Target, an Lrp/AsnC family transcriptional regulator from Pseudomonadota: MQNLEDSGVITKRVALLDPDKLNIGVTVFVRIKTNQHTYEWLDNFAKGIEKIDEVIELYRMSGDIDYLLRVVVPDIQGFDAVYKRLISIADLADVSSNFAMEKIKYTTKLPLNYAG

Starting antibody Fv: VH: EVQLVESGGGLVQPGGSLRLSCAASGFNFSLFGMNWVRQAPGKGLEWVGEIQSKTFDYTTHYAESVKGRFTISRDDSKNSLYLQMNSLKTEDTAVYYCARDPPPGGDNPDNPNFISPWGQGTTVTVSS VL: DIVMTQTPLSLSVTPGQPASISCKSSQSLAYSEDITLLNWVLQKPGQSPQRLIYEASNRDSGVPDRFSGSGSGTDFTLKISRVEAEDVGVYYCMQSLGLLTFGQGTKLEIK

The two are predicted to dock like this:
Amino acid sequence: MQNLEDSGVITKRVALLDPDKLNIGVTVFVRIKTNQHTYEWLDNFAKGIEKIDEVIELYRMSGDIDYLLRVVVPDIQGFDAVYKRLISIADLADVSSNFAMEKIKYTTKLPLNYAG
Amino acid sequence: EVQLVESGGGLVQPGGSLRLSCAASGFNFSLFGMNWVRQAPGKGLEWVGEIQSKTFDYTTHYAESVKGRFTISRDDSKNSLYLQMNSLKTEDTAVYYCARDPPPGGDNPDNPNFISPWGQGTTVTVSS
Amino acid sequence: DIVMTQTPLSLSVTPGQPASISCKSSQSLAYSEDITLLNWVLQKPGQSPQRLIYEASNRDSGVPDRFSGSGSGTDFTLKISRVEAEDVGVYYCMQSLGLLTFGQGTKLEIK
Repeated sequence: MQNLEDSGVITKRVALLDPDKLNIGVTVFVRIKTNQHTYEWLDNFAKGIEKIDEVIELYRMSGDIDYLLRVVVPDIQGFDAVYKRLISIADLADVSSNFAMEKIKYTTKLPLNYAG
Repeated sequence: EVQLVESGGGLVQPGGSLRLSCAASGFNFSLFGMNWVRQAPGKGLEWVGEIQSKTFDYTTHYAESVKGRFTISRDDSKNSLYLQMNSLKTEDTAVYYCARDPPPGGDNPDNPNFISPWGQGTTVTVSS
Repeated sequence: DIVMTQTPLSLSVTPGQPASISCKSSQSLAYSEDITLLNWVLQKPGQSPQRLIYEASNRDSGVPDRFSGSGSGTDFTLKISRVEAEDVGVYYCMQSLGLLTFGQGTKLEIK
């Protein structure tokens, strides 16, 4: 364990929380398209997203969409509030949202066998 | 350059019908919820109803005073919001404004998505 | 629906003097610890409404710094530190947490 921290393989230690007990059990995946492809635009967008606690993941994507967000909220009214903040941060060409209907597999346990 | 322009107001008799339009420009209309707000002569602002964006299946909500008589619709391909008013009463006499859903927050006040635009209003008079 | 109650409904103010308008909501307007969905709107004579304050205390672009909003939960205040002639009009508080609702309005006049 100490060797993994010294090498930086272990970066942080955190508690795993039950989102249902925090009233944030609804997950929404938000897919974003933009006509703006500069680093300045991305920096502004990312800074705006940092202020939205309900957005817990942001990825720049390859393929048909530009960004993917994972959003956690109590219900559809909670998502409406996040959505309104999201669309006000920057000019977006399209926003589509998919509610996760069932969490079938979710883990932070990383596979260790590929480490060389 | 964000603009909302209402039209379709006029004089109508009680029991009549009227359709108002709101033309939007300068922003991506399809992403935003929209509201109708009215103001009777000498009175305050009264929310009439809303229509949500496509993400929320264009769900509508109405003030109790107009429920069943007014219908809000939108056409995102034309950047247009509509208010169909049926069974009009004298108390529906007002200036009608369209307004984009107010943003809940923003750090850059010069961003057109952080402003809370209102149209200039269109006057509806319901009188014999 | 969230009921918004404004006091006073009318103010008559000597130029250069302060003004204060109170707004009380029937339930908390806190969306989160940091975000309160209370707005202040001004309608000048003959004009359409325009927002002055969002999130209880943040001025919109172009709003003079003599306007300040404060409050949290259910109790909010709009203050004008030195009233000017251009400030005349009707001030509304408006909540955007749920379906939009407005206070009754406060008419500000210069005496």

Binder residues carry the prefix H: (heavy chain) or L: (light chain), target residues carry none, and numbering is sequential along each chain. All structures and binding outcomes described here were predicted computationally rather than measured.

The site centred on the target's I76–I89 helix and the following strand. In the starting design, which was the first reference, H:F56 of CDR-H2 lay against I76, F79, D80 and Y83, while CDR-H1 covered I87, L92 and V95. CDR-H3 followed the helix from K84 onward, forming salt bridges from H:D101 to K84 and from H:D107 to K51. CDR-L1 met A81 and R85.

## Design 1

H:D101P+H:P104F+H:F114N altered CDR-H3, where H:D101 had paired with K84, H:P104 had rested on K84 and R85, and H:F114 had covered S88 and I89. Predicted binding was greatly reduced, and the binder could not be placed reliably. Moving a proline may have distorted the loop, although no single swap could be blamed.

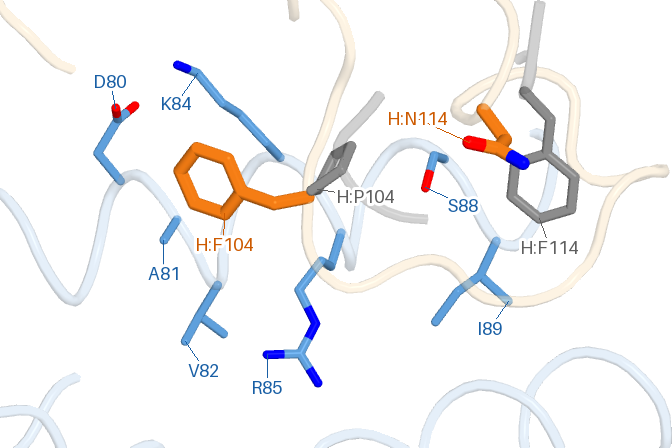
H:P104F+H:F114N overlaid on the reference pose near K84, R85, S88 and I89, with old side chains gray, new ones orange and target residues blue. In every panel, a dashed line is a polar contact in that particular model; the discussion ignores those that don't recur across predictions.

## Design 2

In H:N28M+H:F56V, the replaced asparagine had hydrogen-bonded to the backbone of L92 and A93, and the phenylalanine had contacted I76, F79, D80 and Y83. Computed binding went down sharply, leaving no dependable pose. Methionine lacks the hydrogen-bonding amide and valine has much less reach than an aromatic ring, so either swap could have been responsible.

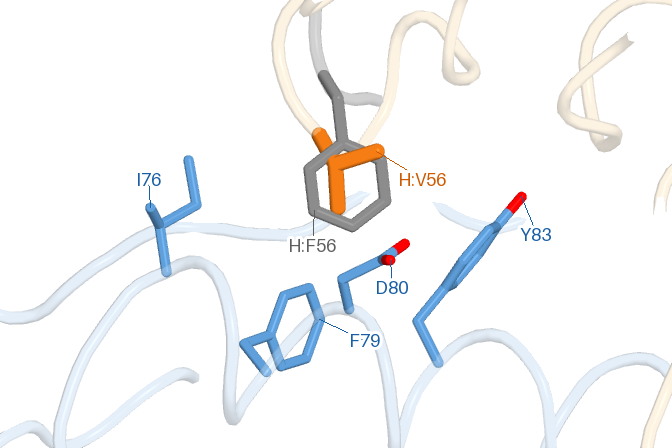
H:F56V beside target I76, F79, D80 and Y83.

## Design 3

H:F56K+H:G105Q replaced the same ring, along with a CDR-H3 glycine whose backbone had bonded to S88. This design was a far poorer predicted binder, and its placement was uncertain. Lysine probably suited the largely nonpolar patch badly, and glutamine may have restricted the loop's backbone.

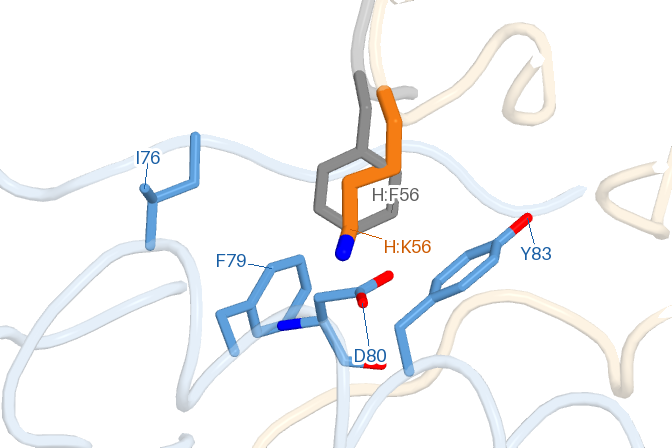
H:F56K superimposed on the reference pose, with I76, F79, D80 and Y83.

## Design 4

H:F56R changed only the residue lying on I76, F79, D80 and Y83. The modelled interaction became much weaker, with no trustworthy arrangement of the complex. This swap isolated the importance of position H:56. Any attraction to D80 apparently could not compensate for losing the ring's fit against its hydrophobic neighbours.

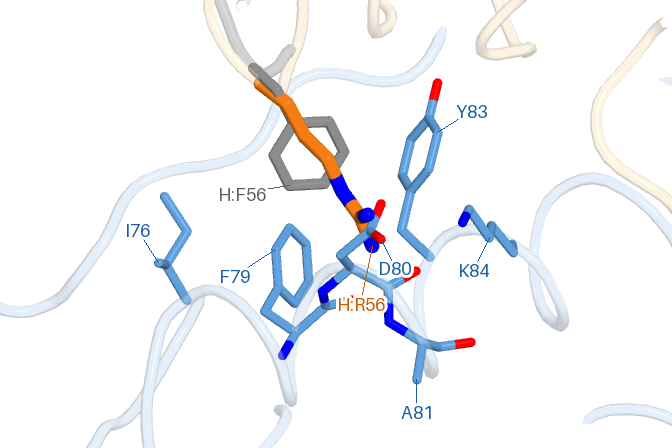
H:F56R laid onto the reference pose near I76, F79, D80 and Y83.

## Design 5

H:T55P exchanged the adjacent CDR-H2 threonine, which had touched Y83. Predicted binding was improved, and this design became the reference. Proline kept the Y83 contact and extended to V95 and S96, while its backbone hydrogen-bonded to S97. Elsewhere, H:K54 gained a salt bridge to D94, L:Y31 and L:L97 bonded to G78 and Q77 respectively, and H:N113 lost its bond to A90. The rigid ring may have held CDR-H2 in a shape that matched the target's strand.

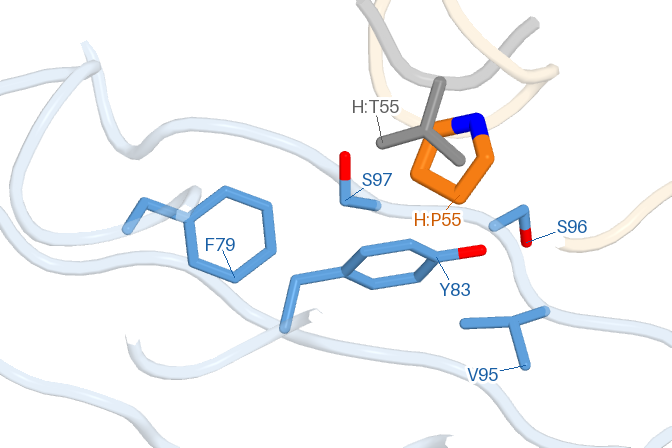
H:T55P among target F79, Y83, V95, S96 and S97.

## Design 6

H:L31K+H:F56K+H:F114T involved every heavy-chain CDR. H:L31 had contacted I87, L92, D94 and V95 and bonded through its backbone to Y83; H:F56 had occupied the I76/F79 patch, and H:F114 had touched S88. By the model, the variant was far less likely to bind, and its contacts could not be assigned. Losing H:F56 may have been enough, so the other swaps could not be judged separately.

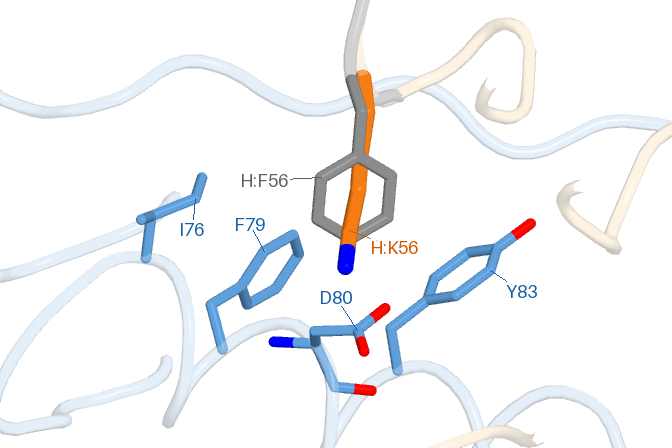
H:F56K placed on the reference pose against I76, F79, D80 and Y83.

## Design 7

Before H:S30Y+H:N113D, the CDR-H1 serine had only grazed A93, and the CDR-H3 asparagine had hydrogen-bonded to the I87 backbone. Computed binding fell steeply, and no credible pose emerged. Aspartate cannot donate a hydrogen bond to a backbone carbonyl as asparagine can, and tyrosine may have crowded the strand.

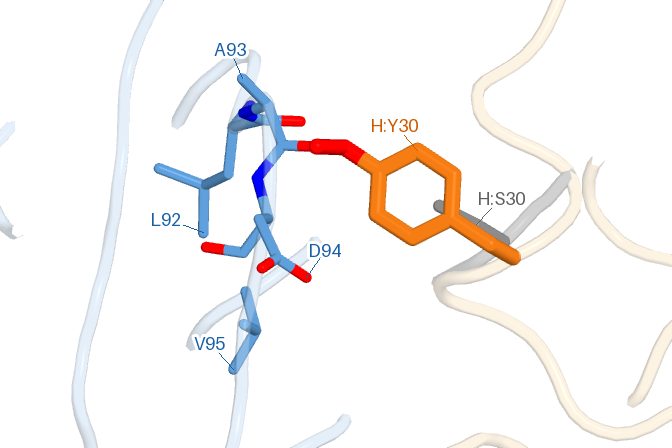
H:S30Y next to target L92, A93, D94 and V95.

## Design 8

H:G33H+H:P104I replaced a CDR-H1 glycine that had no lasting target contact and the proline resting on K84 and R85. The modelled interaction got stronger, and both swaps entered the reference. H:H33 hydrogen-bonded to D80 and leaned on Y83. H:I104 covered A81, K84 and R85, with its backbone bonded to S88 and to the K84 backbone. L:Y31 gained packing and a hydrogen bond with R85, while the light-chain bonds to G78 and Q77 and the contact of H:L31 with D94 disappeared. Both swaps plausibly filled space along the helix, but their shares of the gain were not separated.

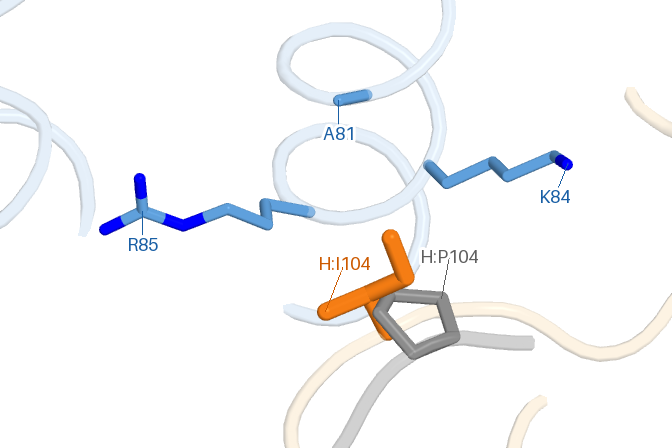
H:P104I alongside target A81, K84 and R85.

## Design 9

H:D101G+H:D110G+H:F114N removed the partner of K84, an aspartate that did not engage the target, and the ring on S88. Predicted binding was essentially unchanged, and the reference was kept. Neither glycine held a target contact, H:N114 still touched S88, and L:Y31 lost its hydrogen bond to R85. The K84 salt bridge therefore seemed dispensable here, unless the other swaps offset its loss.

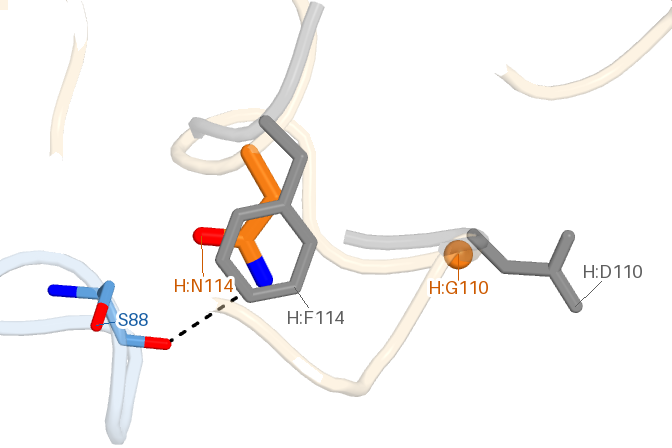
H:D110G+H:F114N shown with target S88.

## Design 10

L:S32D put an acidic group in place of a CDR-L1 serine that had no regular target partner. Computed binding stayed about level, so the swap was not retained. L:D32 did form a salt bridge with R85. Surface ion pairs often barely repay the cost of displacing water, which may explain the lack of benefit.

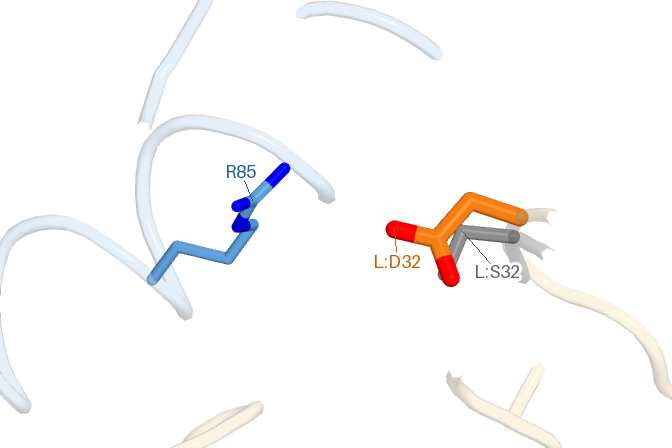
L:S32D shown with target R85.

## Design 11

H:P55L+H:P102Q exchanged two prolines. H:P55 had contacted Y83, V95 and S96 and bonded to S97, whereas H:P102 in CDR-H3 had only brushed K84. The result was a much poorer predicted binder. Leucine touched F79, Y83, V95, S96 and S97, but the backbone bond to S97 was gone. So were the H:K54–D94 salt bridge and the contacts of H:H33 and H:S53 with Y83. One or both prolines probably maintained a loop shape on which neighbouring contacts depended.

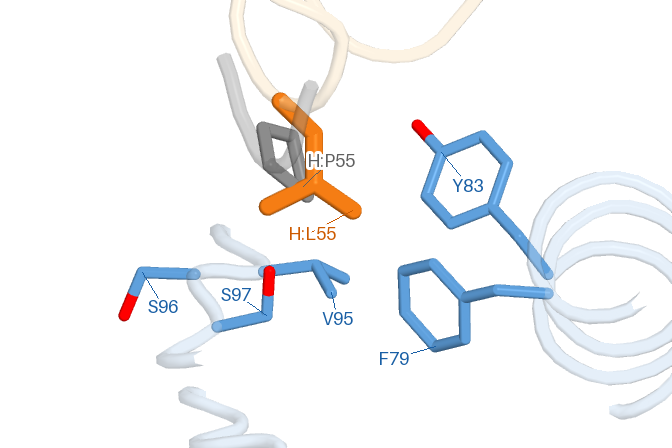
H:P55L facing target F79, Y83, V95, S96 and S97.

## Design 12

H:G105Y+L:Y31S+L:S96E spanned both chains. L:Y31 had lain against A81 and R85 and hydrogen-bonded to the latter, while H:G105 and L:S96 had marginal contact with S88 and K84 respectively. Predicted binding dropped substantially. The binder shifted, none of the new residues engaged the target consistently, and H:I104 lost A81. Removing the light-chain ring or adding bulk to CDR-H3 could have unseated it.

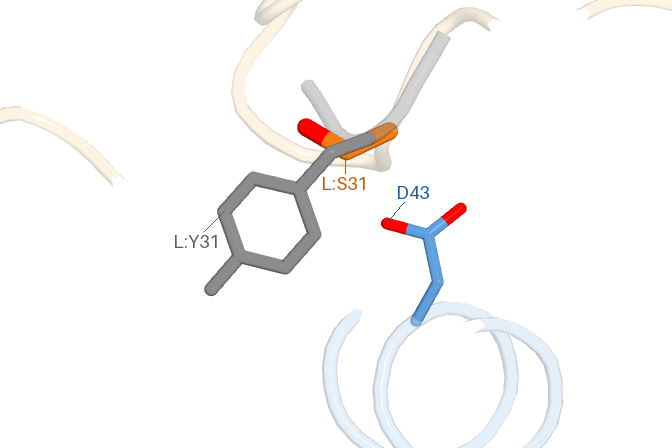
L:Y31S with target D43, the old binder overlaid on the new pose.

## Design 13

Of the residues replaced in H:D110G+H:F114N+L:N58Y, only H:F114 had steadily touched the target, at S88. Computed binding went up, making this the new reference. None of the new residues, including L:Y58 in CDR-L2, made a persistent target contact. However, H:D107 gained packing against K51 and a salt bridge to R85, and H:N111 bonded to the I89 backbone. The benefit may have come indirectly from a resettling of CDR-H3. Design 9 had shared both heavy-chain swaps without a gain, suggesting a role for adding L:Y58, keeping H:D101, or both.

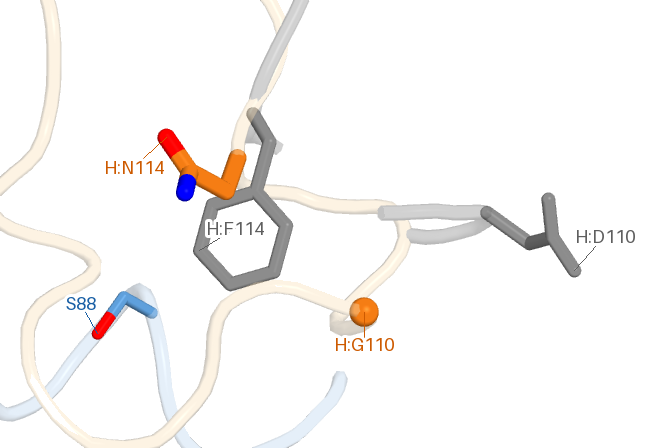
H:D110G+H:F114N in relation to target S88.

## Design 14

H:L31K+H:Q52E+H:P55T changed the leucine contacting Y83, L92 and V95, a glutamine at the fringe of D80, and the proline spanning Y83 and V95–S97. The modelled interaction was far weaker, and the pose could not be trusted. Reverting H:P55 presumably surrendered its earlier benefit. A positive charge by nonpolar residues and a negative one near D80 may have added to the cost.

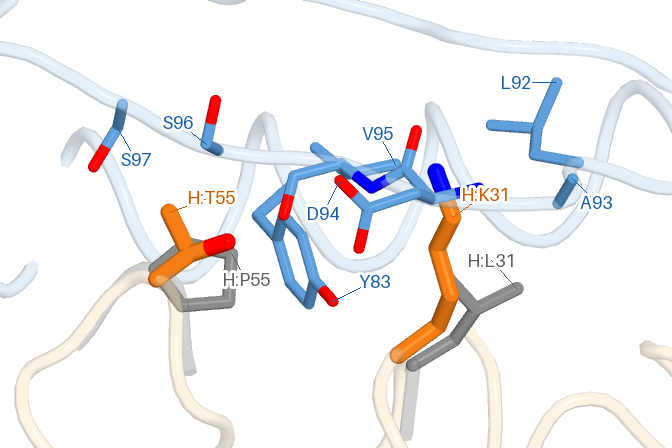
H:L31K+H:P55T overlaid on the reference pose beside Y83 and L92–S97.

## Design 15

H:S53V removed a CDR-H2 hydroxyl that had hydrogen-bonded to Y83. By the model, this design was about as likely to bind as the reference, which was retained. Valine packed against Y83 instead, while H:P55 lost its Y83 contact and H:K54 its salt bridge to D94. The new nonpolar contact may have roughly balanced these losses.

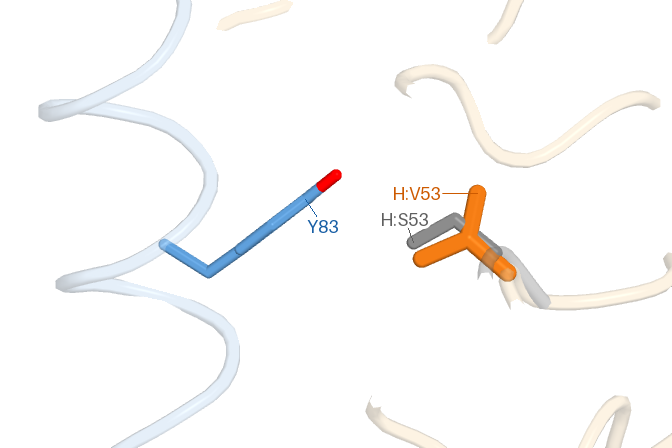
H:S53V beside target Y83.

## Design 16

H:I104Y+H:N108F introduced aromatic rings into CDR-H3. H:I104 had covered A81, K84 and R85, with backbone bonds to K84 and S88, and H:N108 had skimmed S88 and I89. Predicted binding showed no clear change, and neither swap was adopted. Tyrosine reproduced the isoleucine's contacts, and H:F108 reached G48, K51 and I89 as H:D107 ceased packing against K51. The phenylalanine may largely have traded one contact for another.

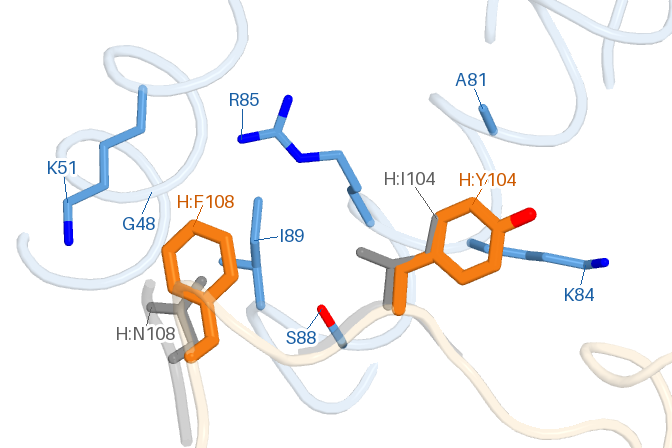
H:I104Y+H:N108F with target G48, K51, A81, K84, R85, S88 and I89.

## Final design and target preferences

Design 13 was the best overall and a far better predicted binder than the start. It carried H:G33H+H:T55P+H:P104I+H:D110G+H:F114N+L:N58Y, and its interface was modelled with confidence.

Final sequence: VH: EVQLVESGGGLVQPGGSLRLSCAASGFNFSLFHMNWVRQAPGKGLEWVGEIQSKPFDYTTHYAESVKGRFTISRDDSKNSLYLQMNSLKTEDTAVYYCARDPPIGGDNPGNPNNISPWGQGTTVTVSS VL: DIVMTQTPLSLSVTPGQPASISCKSSQSLAYSEDITLLNWVLQKPGQSPQRLIYEASYRDSGVPDRFSGSGSGTDFTLKISRVEAEDVGVYYCMQSLGLLTFGQGTKLEIK

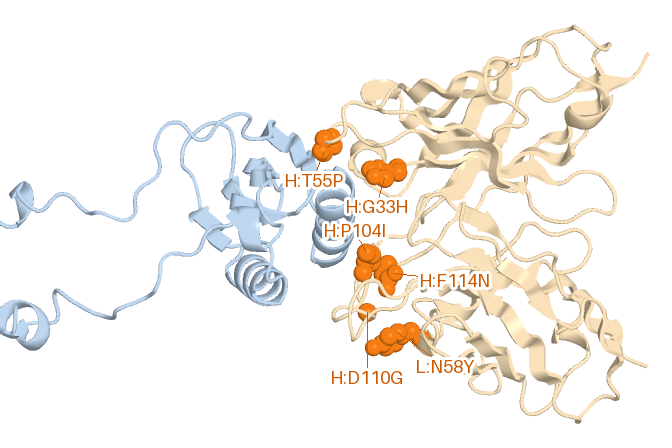
The final complex, with the target pale blue, the binder pale orange and side chains that differ from the start as orange spheres.

The predictions favored an interface built around Y83: phenylalanine at H:56 on the I76/F79 patch, proline at H:55 against the strand, and a nonpolar residue at H:31 by L92 and V95. Single swaps supported the first two, whereas H:31 was changed only in combinations. Histidine at H:33, bonding to D80, and isoleucine at H:104, covering A81, K84 and R85, were favored as a pair. Tyrosine at H:104 and valine at H:53 appeared tolerable. The best model also kept the amides of H:N28, H:N111 and H:N113 on the target backbone and the ring of L:Y31 on A81 and R85.

Adding a salt bridge at L:32, or a ring at H:108 alongside H:Y104, brought no clear predicted gain. The predictions argued most directly against a positive charge at H:56. They also disfavored combinations that replaced H:P55, put lysine at H:31, or removed H:N28, H:N113 or L:Y31.